The target is a Replication protein A C-terminal domain-containing protein from Desulfobacterales.

Target sequence: MARKATQISMDAAFKQILKDQGFLTKKDLDKLNAKIDRLEKAVKKAATAKAAATAQKRAVKGTGLRRTSATSTVLEAVQRSKKGVTFAALQKKTGFEEKKLRNIIFRLHKLGQLERVGRGVYVAVK

Starting nanobody, numbered sequentially along the chain: DVQLQASGGGSVQAGGSLRLSCVASQNIDDDAFLGWYRQVPGSQRERVALIYDDRIDYAGSVEGRFTISRDNAKNSIYLQMNNLKPEDSAVYYCRATYDGIYWGQGTQVTVSS

Computed backbone of the complex, before any changes:
């Protein structure tokens, strides 16, 4: 099955690819999708195990217990506000660059954990 | 406030193509979450494709066959659907967020063997 490789995008676009096209083939895309699925499963398992492992790492005091993933940091910042948090406020609180923060916002939205309620304003989904 | 008008559905044979369009009544900005969803009677709506800025995601069942795009000058979101299968038959809805979540009215896609 041949595909048109008009736009290459990893997660966001279908990357693709492609196909077949530039440097990415259907086989390459299938490998990437499988890796993404395994990473998503691993992230979900790691989030659960990370919570437990963070509790076990008592050598670092309580404040260190919350130093999990960048995604968790952003989610917690958004969860503290019922009315929403601006993009600028998230940048200030996290120190993340714009591209990184947008990737995290997109991931949280894909997971159903974050929603937009105004231009540049985000809330956590319960 | 925001109205989304979806169109482009129809009946095609398996292996065929359709292009869905969704026109918004307000300007689409790069910060909007824009997506296409589909629903078969008796099931929940499932996300098919999502676009946010230059980031795109697809459901695994349509990856490589469907392409979401947008044209901000026309306030439009598109879904190019290639190599259609009978299991793609559903009502397709566009979704956008501005100051809330907005849905189009849906457009029927029917793929026959």
């Amino acid at each position: 099955m041949a595909r048109k490789a008009t736009q290459i995008s990893m997660d966001a676009a279908f990357k693709q690819i492609l196909k077949d096209q530039g440097f990415l083939t259907k086989k390459d895309l299938d490998k990437l999708n499988a890796k993404i699925d395994r990473l998503e499963k691993a992230v979900k398992k790691a989030a659960t195990a990370k919570a437990a492992a963070t509790a076990q790492k008592r050598a670092v005091k309580g404040t260190g217990l919350r130093r999990t993933s960048a995604t968790s940091t952003v989610l917690e910042a958004v969860q503290r506000s019922k009315k929403g948090v601006t993009f600028a406020a998230l940048q200030k609180k996290t120190g993340f660059e714009e591209k990184k923060l947008r990737n995290i916002i997109f991931r949280l939205h894909k997971l159903g954990q974050l929603e937009r309620v105004g231009r540049g304003v985000y809330v956590a989904v319960k | 406030d925001v109205q989304l008008q979806a169109s482009g559905g129809g009946s095609v044979q398996a292996g065929g193509s359709l292009r869905l369009s969704c026109v918004a009544s307000q300007n689409i900005d790069d910060d909007a979450f824009l997506g296409w969803y589909r629903q078969v009677p008796g099931s929940q709506r499932e996300r098919v494709a999502l676009i946010y800025d230059d980031r795109i995601d697809y459901a695994g069942s349509v990856e490589g066959r469907f392409t979401i795009s947008r044209d901000n000058a026309k306030n439009s979101i598109y879904l190019q659907m290639n190599n259609l299968k009978p299991e793609d038959s559903a009502v397709y809805y566009c979704r956008a967020t501005y100051d809330g979540i907005y849905w189009g009215q849906g457009t029927q896609v029917t793929v026959s063997s």

All structures and binding effects described here are computed predictions, and none has been measured.

The first candidate combines F33D in the binder's CDR1 with R55Y in CDR2. F33 nestles among target I105, F106, H109, L114, R116 and Y122. R55 lies along target R102, N103 and F106, hydrogen bonding to N103 and the K99 backbone. What the pair produces is far weaker predicted binding. No reliable bound arrangement emerges. Burying a charge in a largely hydrophobic patch is a plausible cause, though this candidate cannot separate the edits.

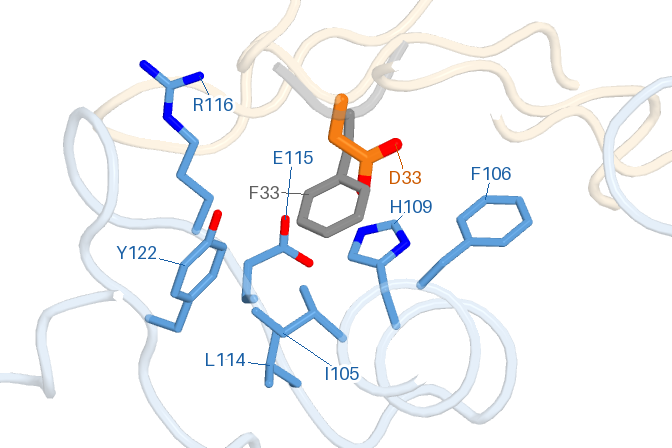
F33D among target I105, F106, H109 and Y122, with the old side chain gray, the new one orange and target residues blue. These views use one predicted model apiece and draw its polar contacts as dashes; the text goes by what most predictions agree on, which may be fewer bonds.

The starting design remains the reference, the best so far, for I101F in CDR3. I101 rests against target E115. Note: I101F is expected to weaken the complex. The binder shifts, and F101 meets target M10 instead, which suggests that the ring does not fit where isoleucine sat.

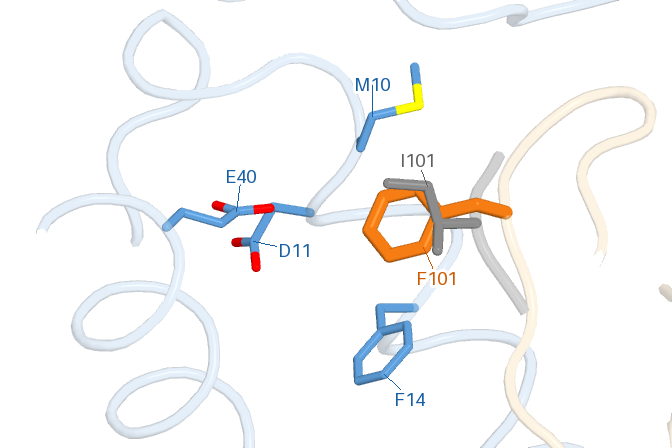
I101F with target M10, D11, F14 and E40.

F33Y adds a hydroxyl to the ring facing the target's hydrophobic patch, while D57G removes a CDR2 side chain that touches target F106 and forms a salt bridge with K110. With these edits, the binder is predicted to grip the target far worse. It cannot be placed with any confidence. A crowded hydroxyl, the missing salt bridge or a looser backbone could each contribute.

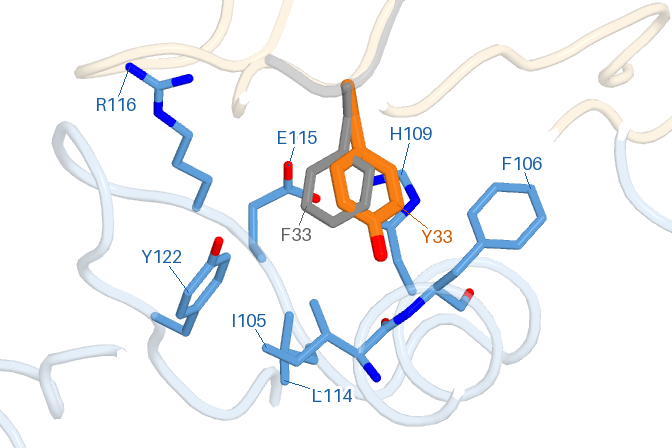
F33Y among target I105, F106, H109, L114 and Y122.

The next candidate carries R55Y alone, replacing the arginine that hydrogen bonds to target N103 and the K99 backbone. If tested, it should come out behind the reference. Y55 keeps the backbone bond and the same neighbors, and binder D53 now touches target R102, but the N103 bond disappears. Losing that bond, or arginine's flexible reach, may explain the cost. The drop is milder than with F33D included, implying that F33D does harm of its own.

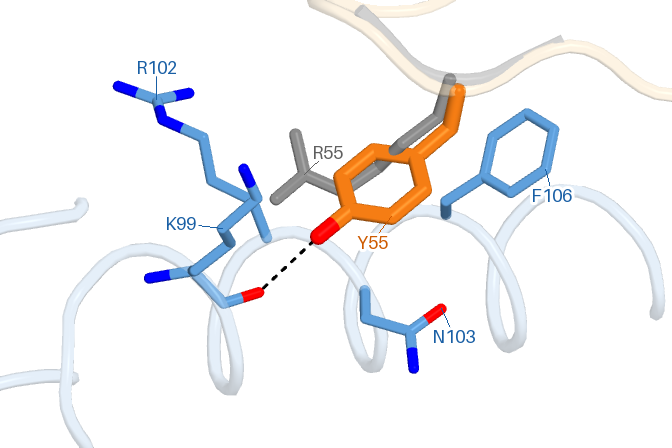
R55Y beside target K99, R102, N103 and F106.

Y58D changes a CDR2 residue that has no lasting contact with the target. What it produces is tighter predicted binding, and this candidate becomes the reference. D58 makes no lasting contact either, but the binder shifts and its T97 settles against target R116. Extra negative charge may suit a target so rich in lysine and arginine, although no direct contact at position 58 explains the gain.

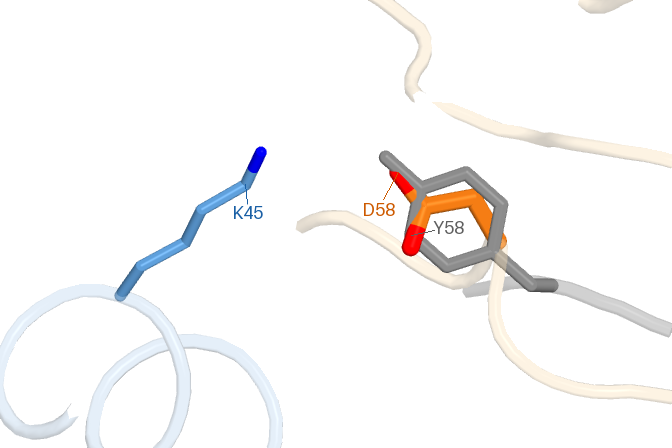
Y58D with target K45.

With Y58D in place, T97L and I101L alter two CDR3 residues that lean on target R116 and E115, respectively. Note: these edits are expected to weaken the complex greatly. There is no trustworthy bound structure to inspect. Both edits replace a side chain branched near the backbone, so altered loop shape or crowding is possible, but neither can be singled out.

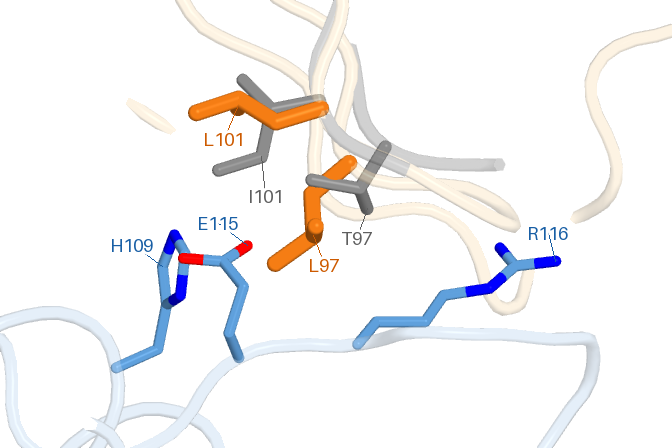
T97L and I101L near target H109, E115 and R116.

T97S trims a methyl group from the binder residue lying against target R116. With T97S, the binder is predicted to grip the target about the same, and the edit is not kept. S97 hydrogen bonds to target E115 and the R116 backbone, and binder F33 and Y98 gain contacts. However, the salt bridges from binder D29 to target R119 and from binder D31 to target R116 are lost, so the changes may cancel.

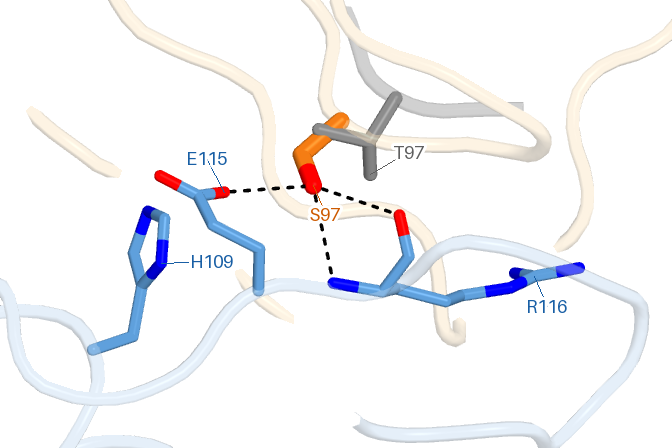
T97S near target H109, E115 and R116.

Another candidate pairs L50I in CDR2 with Y98F in CDR3. L50 sits against target F106, H109 and K110, whereas Y98 only grazes target R116, V117 and G118. If tested, the pair should come out behind the reference. The binder moves, I50 loses target H109, and F98 makes a backbone hydrogen bond to target R116. Isoleucine may follow the helix surface less closely than leucine, though the lost tyrosine hydroxyl could also matter.

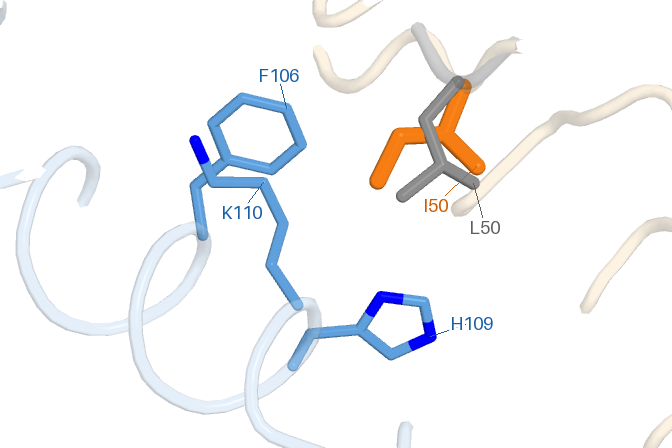
L50I beside target F106, H109 and K110.

R55Q shortens and neutralizes the side chain running along target R102, N103 and F106, and Y98W enlarges the ring brushing target R116 to G118. What they produce is much weaker modelled binding. Q55 hydrogen bonds to target N103 and the R102 backbone, while W98 makes only glancing contact. The binder shifts, and its D31 loses a salt bridge to target R116 and a hydrogen bond to Y122. Those losses may account for the drop, whichever edit causes them.

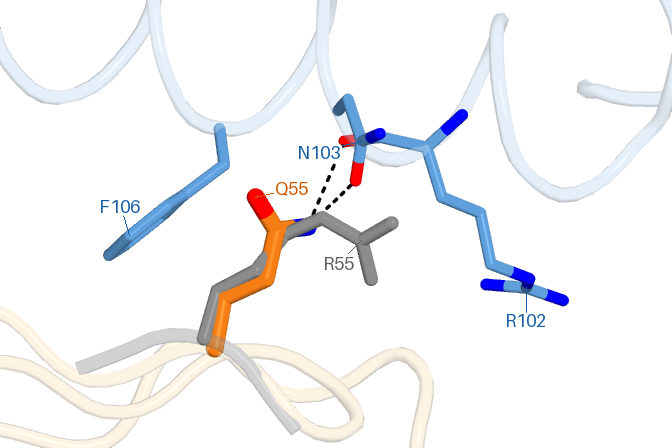
R55Q beside target R102, N103 and F106.

D53F replaces a CDR2 aspartate that hardly reaches target R102. Note: D53F is expected to strengthen the complex, and it joins Y58D in the reference. F53 lies against R102, probably because an aromatic face offers a broad surface for arginine's flat, charged end. That apparently outweighs two costs: binder Y52 loses its hydrogen bond to R102, and binder R55 ends up near that residue's like charge.

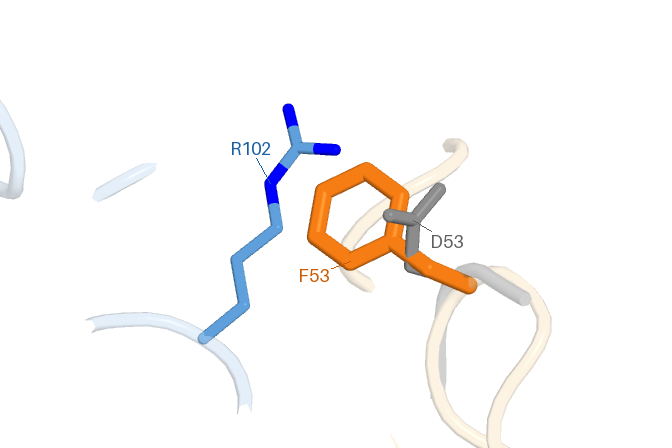
D53F beside target R102.

F33H puts a smaller, more polar ring at the CDR1 position surrounded by target I105, F106, H109, L114, R116 and Y122. With F33H, the binder is predicted to grip the target far worse. No dependable placement is found. As a single edit, it points directly to the importance of phenylalanine, whose nonpolar ring likely fills this patch in a way histidine cannot.

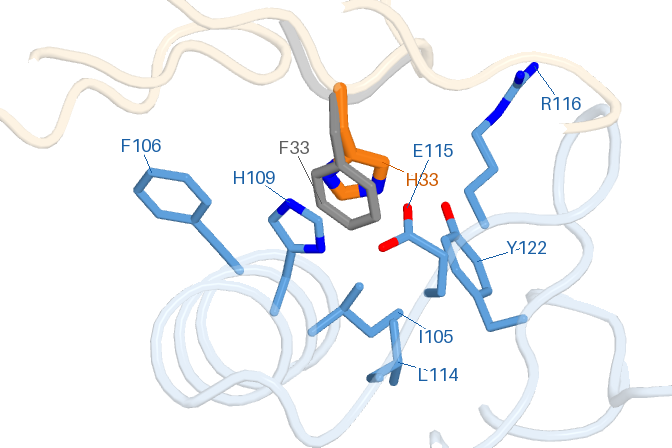
F33H among target I105, F106, H109, L114 and Y122.

D29Q removes a CDR1 charge that pairs with target R116 and R119, and Y98S removes the ring from a residue with a backbone hydrogen bond to R116. If tested, this candidate should trail the reference. Q29 hydrogen bonds to R116 and touches R119, but forms no salt bridges. S98 keeps its backbone bond and adds another to target G118. The lost charge pairing is a likely cost, although the edits are not separated.

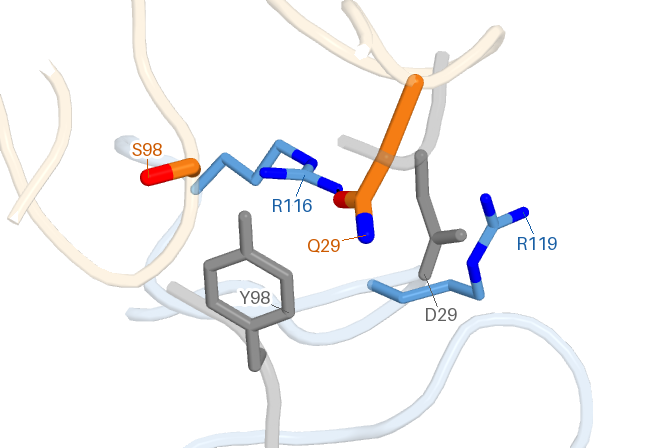
D29Q and Y98S with target R116 and R119.

D29S and R55Q come together next, changing the binder's partner for target R116 and R119 and its arginine beside target R102, N103 and F106. What they produce is weaker computed binding. S29 scarcely reaches either target arginine. Q55 keeps the N103 hydrogen bond and trades the target's K99 backbone for that of R102. The missing salt bridges may again be responsible, with the shorter side chain at position 55 possibly adding to the loss.

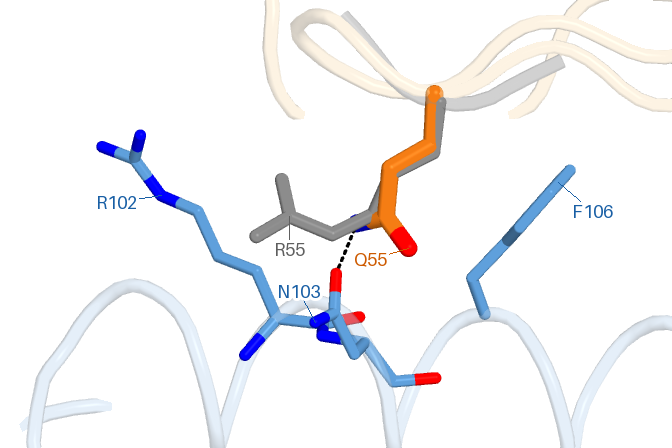
R55Q with target R102, N103 and F106.

A32I enlarges a CDR1 residue that only skims target R116. Note: A32I is expected to leave the strength of the complex essentially unchanged, and it is not carried forward. I32 still just skims R116, so the added bulk seems to find little to engage. Binder D29 and D31 lose contacts with R116, and binder R55 loses its bond to target K99, without an evident penalty.

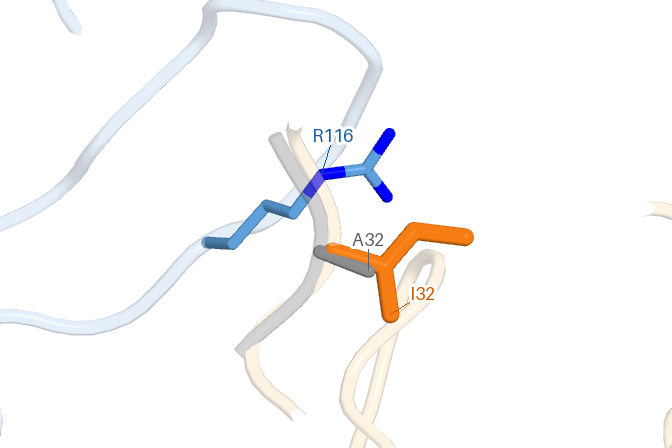
A32I near target R116.

I28L changes a CDR1 residue with no persistent target contact, and T97S again trims the threonine that touches target R116. With both edits, the binder is predicted to grip the target better, and this candidate becomes the reference. L28 stays out of steady contact. S97 hydrogen bonds to target E115 and the R116 backbone, while binder Y98 gains contact with R116 and a backbone bond to target G118. Binder D31 and R55 give up some contact. CDR3 may now sit better along the target strand, but T97S alone was neutral in an earlier reference, so neither edit can take sole credit.

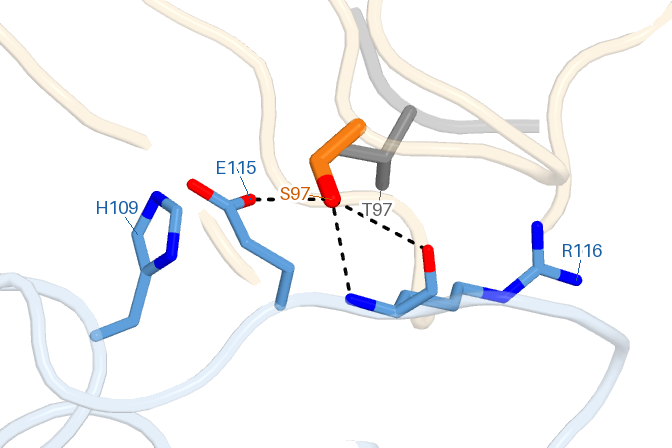
T97S with target H109, E115 and R116.

R55K swaps the arginine that now hydrogen bonds to target N103 and touches F106. If tested, it should come out level with the reference, which keeps its arginine. K55 preserves the N103 bond and lies along target R102, N103 and F106. Either long, flexible, positively charged donor appears to serve here.

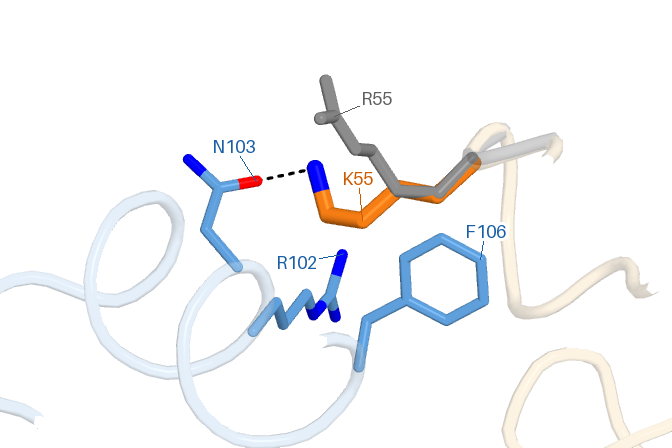
R55K beside target R102, N103 and F106.

D29Y places a neutral ring where aspartate forms salt bridges with target R116 and R119. What it produces is weaker predicted binding. Y29 touches only R119, and binder S97 loses its bond to the R116 backbone amid other small rearrangements. Together with the glutamine and serine candidates, this suggests that position 29 needs its negative charge.

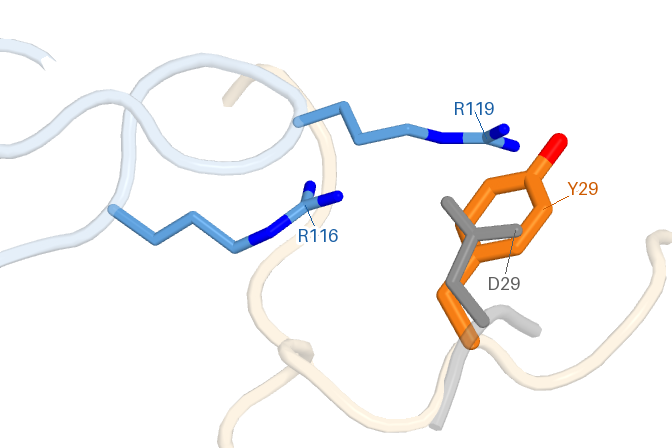
D29Y with target R116 and R119.

The best design overall carries I28L, D53F, Y58D and T97S. It is predicted to bind far better than the starting nanobody, and its interface is modelled with confidence.

Final sequence: DVQLQASGGGSVQAGGSLRLSCVASQNLDDDAFLGWYRQVPGSQRERVALIYFDRIDDAGSVEGRFTISRDNAKNSIYLQMNNLKPEDSAVYYCRASYDGIYWGQGTQVTVSS

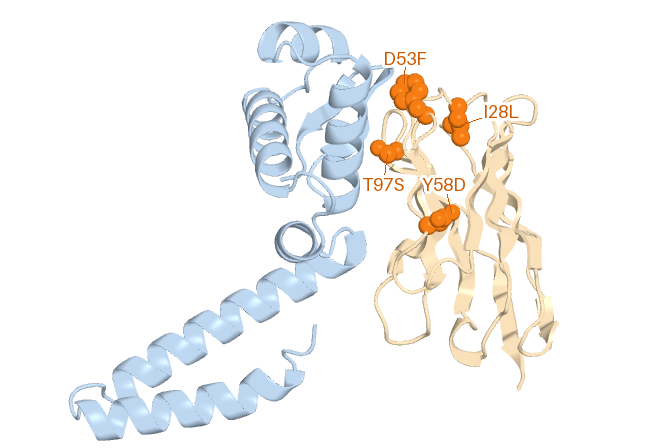
The final complex, with the target pale blue, the binder pale orange and the side chains that differ from the start as orange spheres.

Against the target's helix, the predictions favor a nonpolar center built on binder F33, flanked by L50 and Y52, with an aromatic ring at position 53 to meet target R102. Position 55 does best with arginine or lysine reaching target N103. Binder R47 and D57 hold target K110, though neither is tested alone.

Along the target's strand, the predictions favor acidic side chains facing the arginines, especially binder D29, supported by D31. Binder R95 and I101 meet target E115, a small hydroxyl-bearing residue fits at position 97, and Y98 supplies backbone hydrogen bonds. Aspartate at position 58 is also favored despite lacking a steady contact. The changes to avoid, on these predictions, are polar replacements for F33, loss of the charge at position 29, tyrosine at 55 and added bulk in CDR3.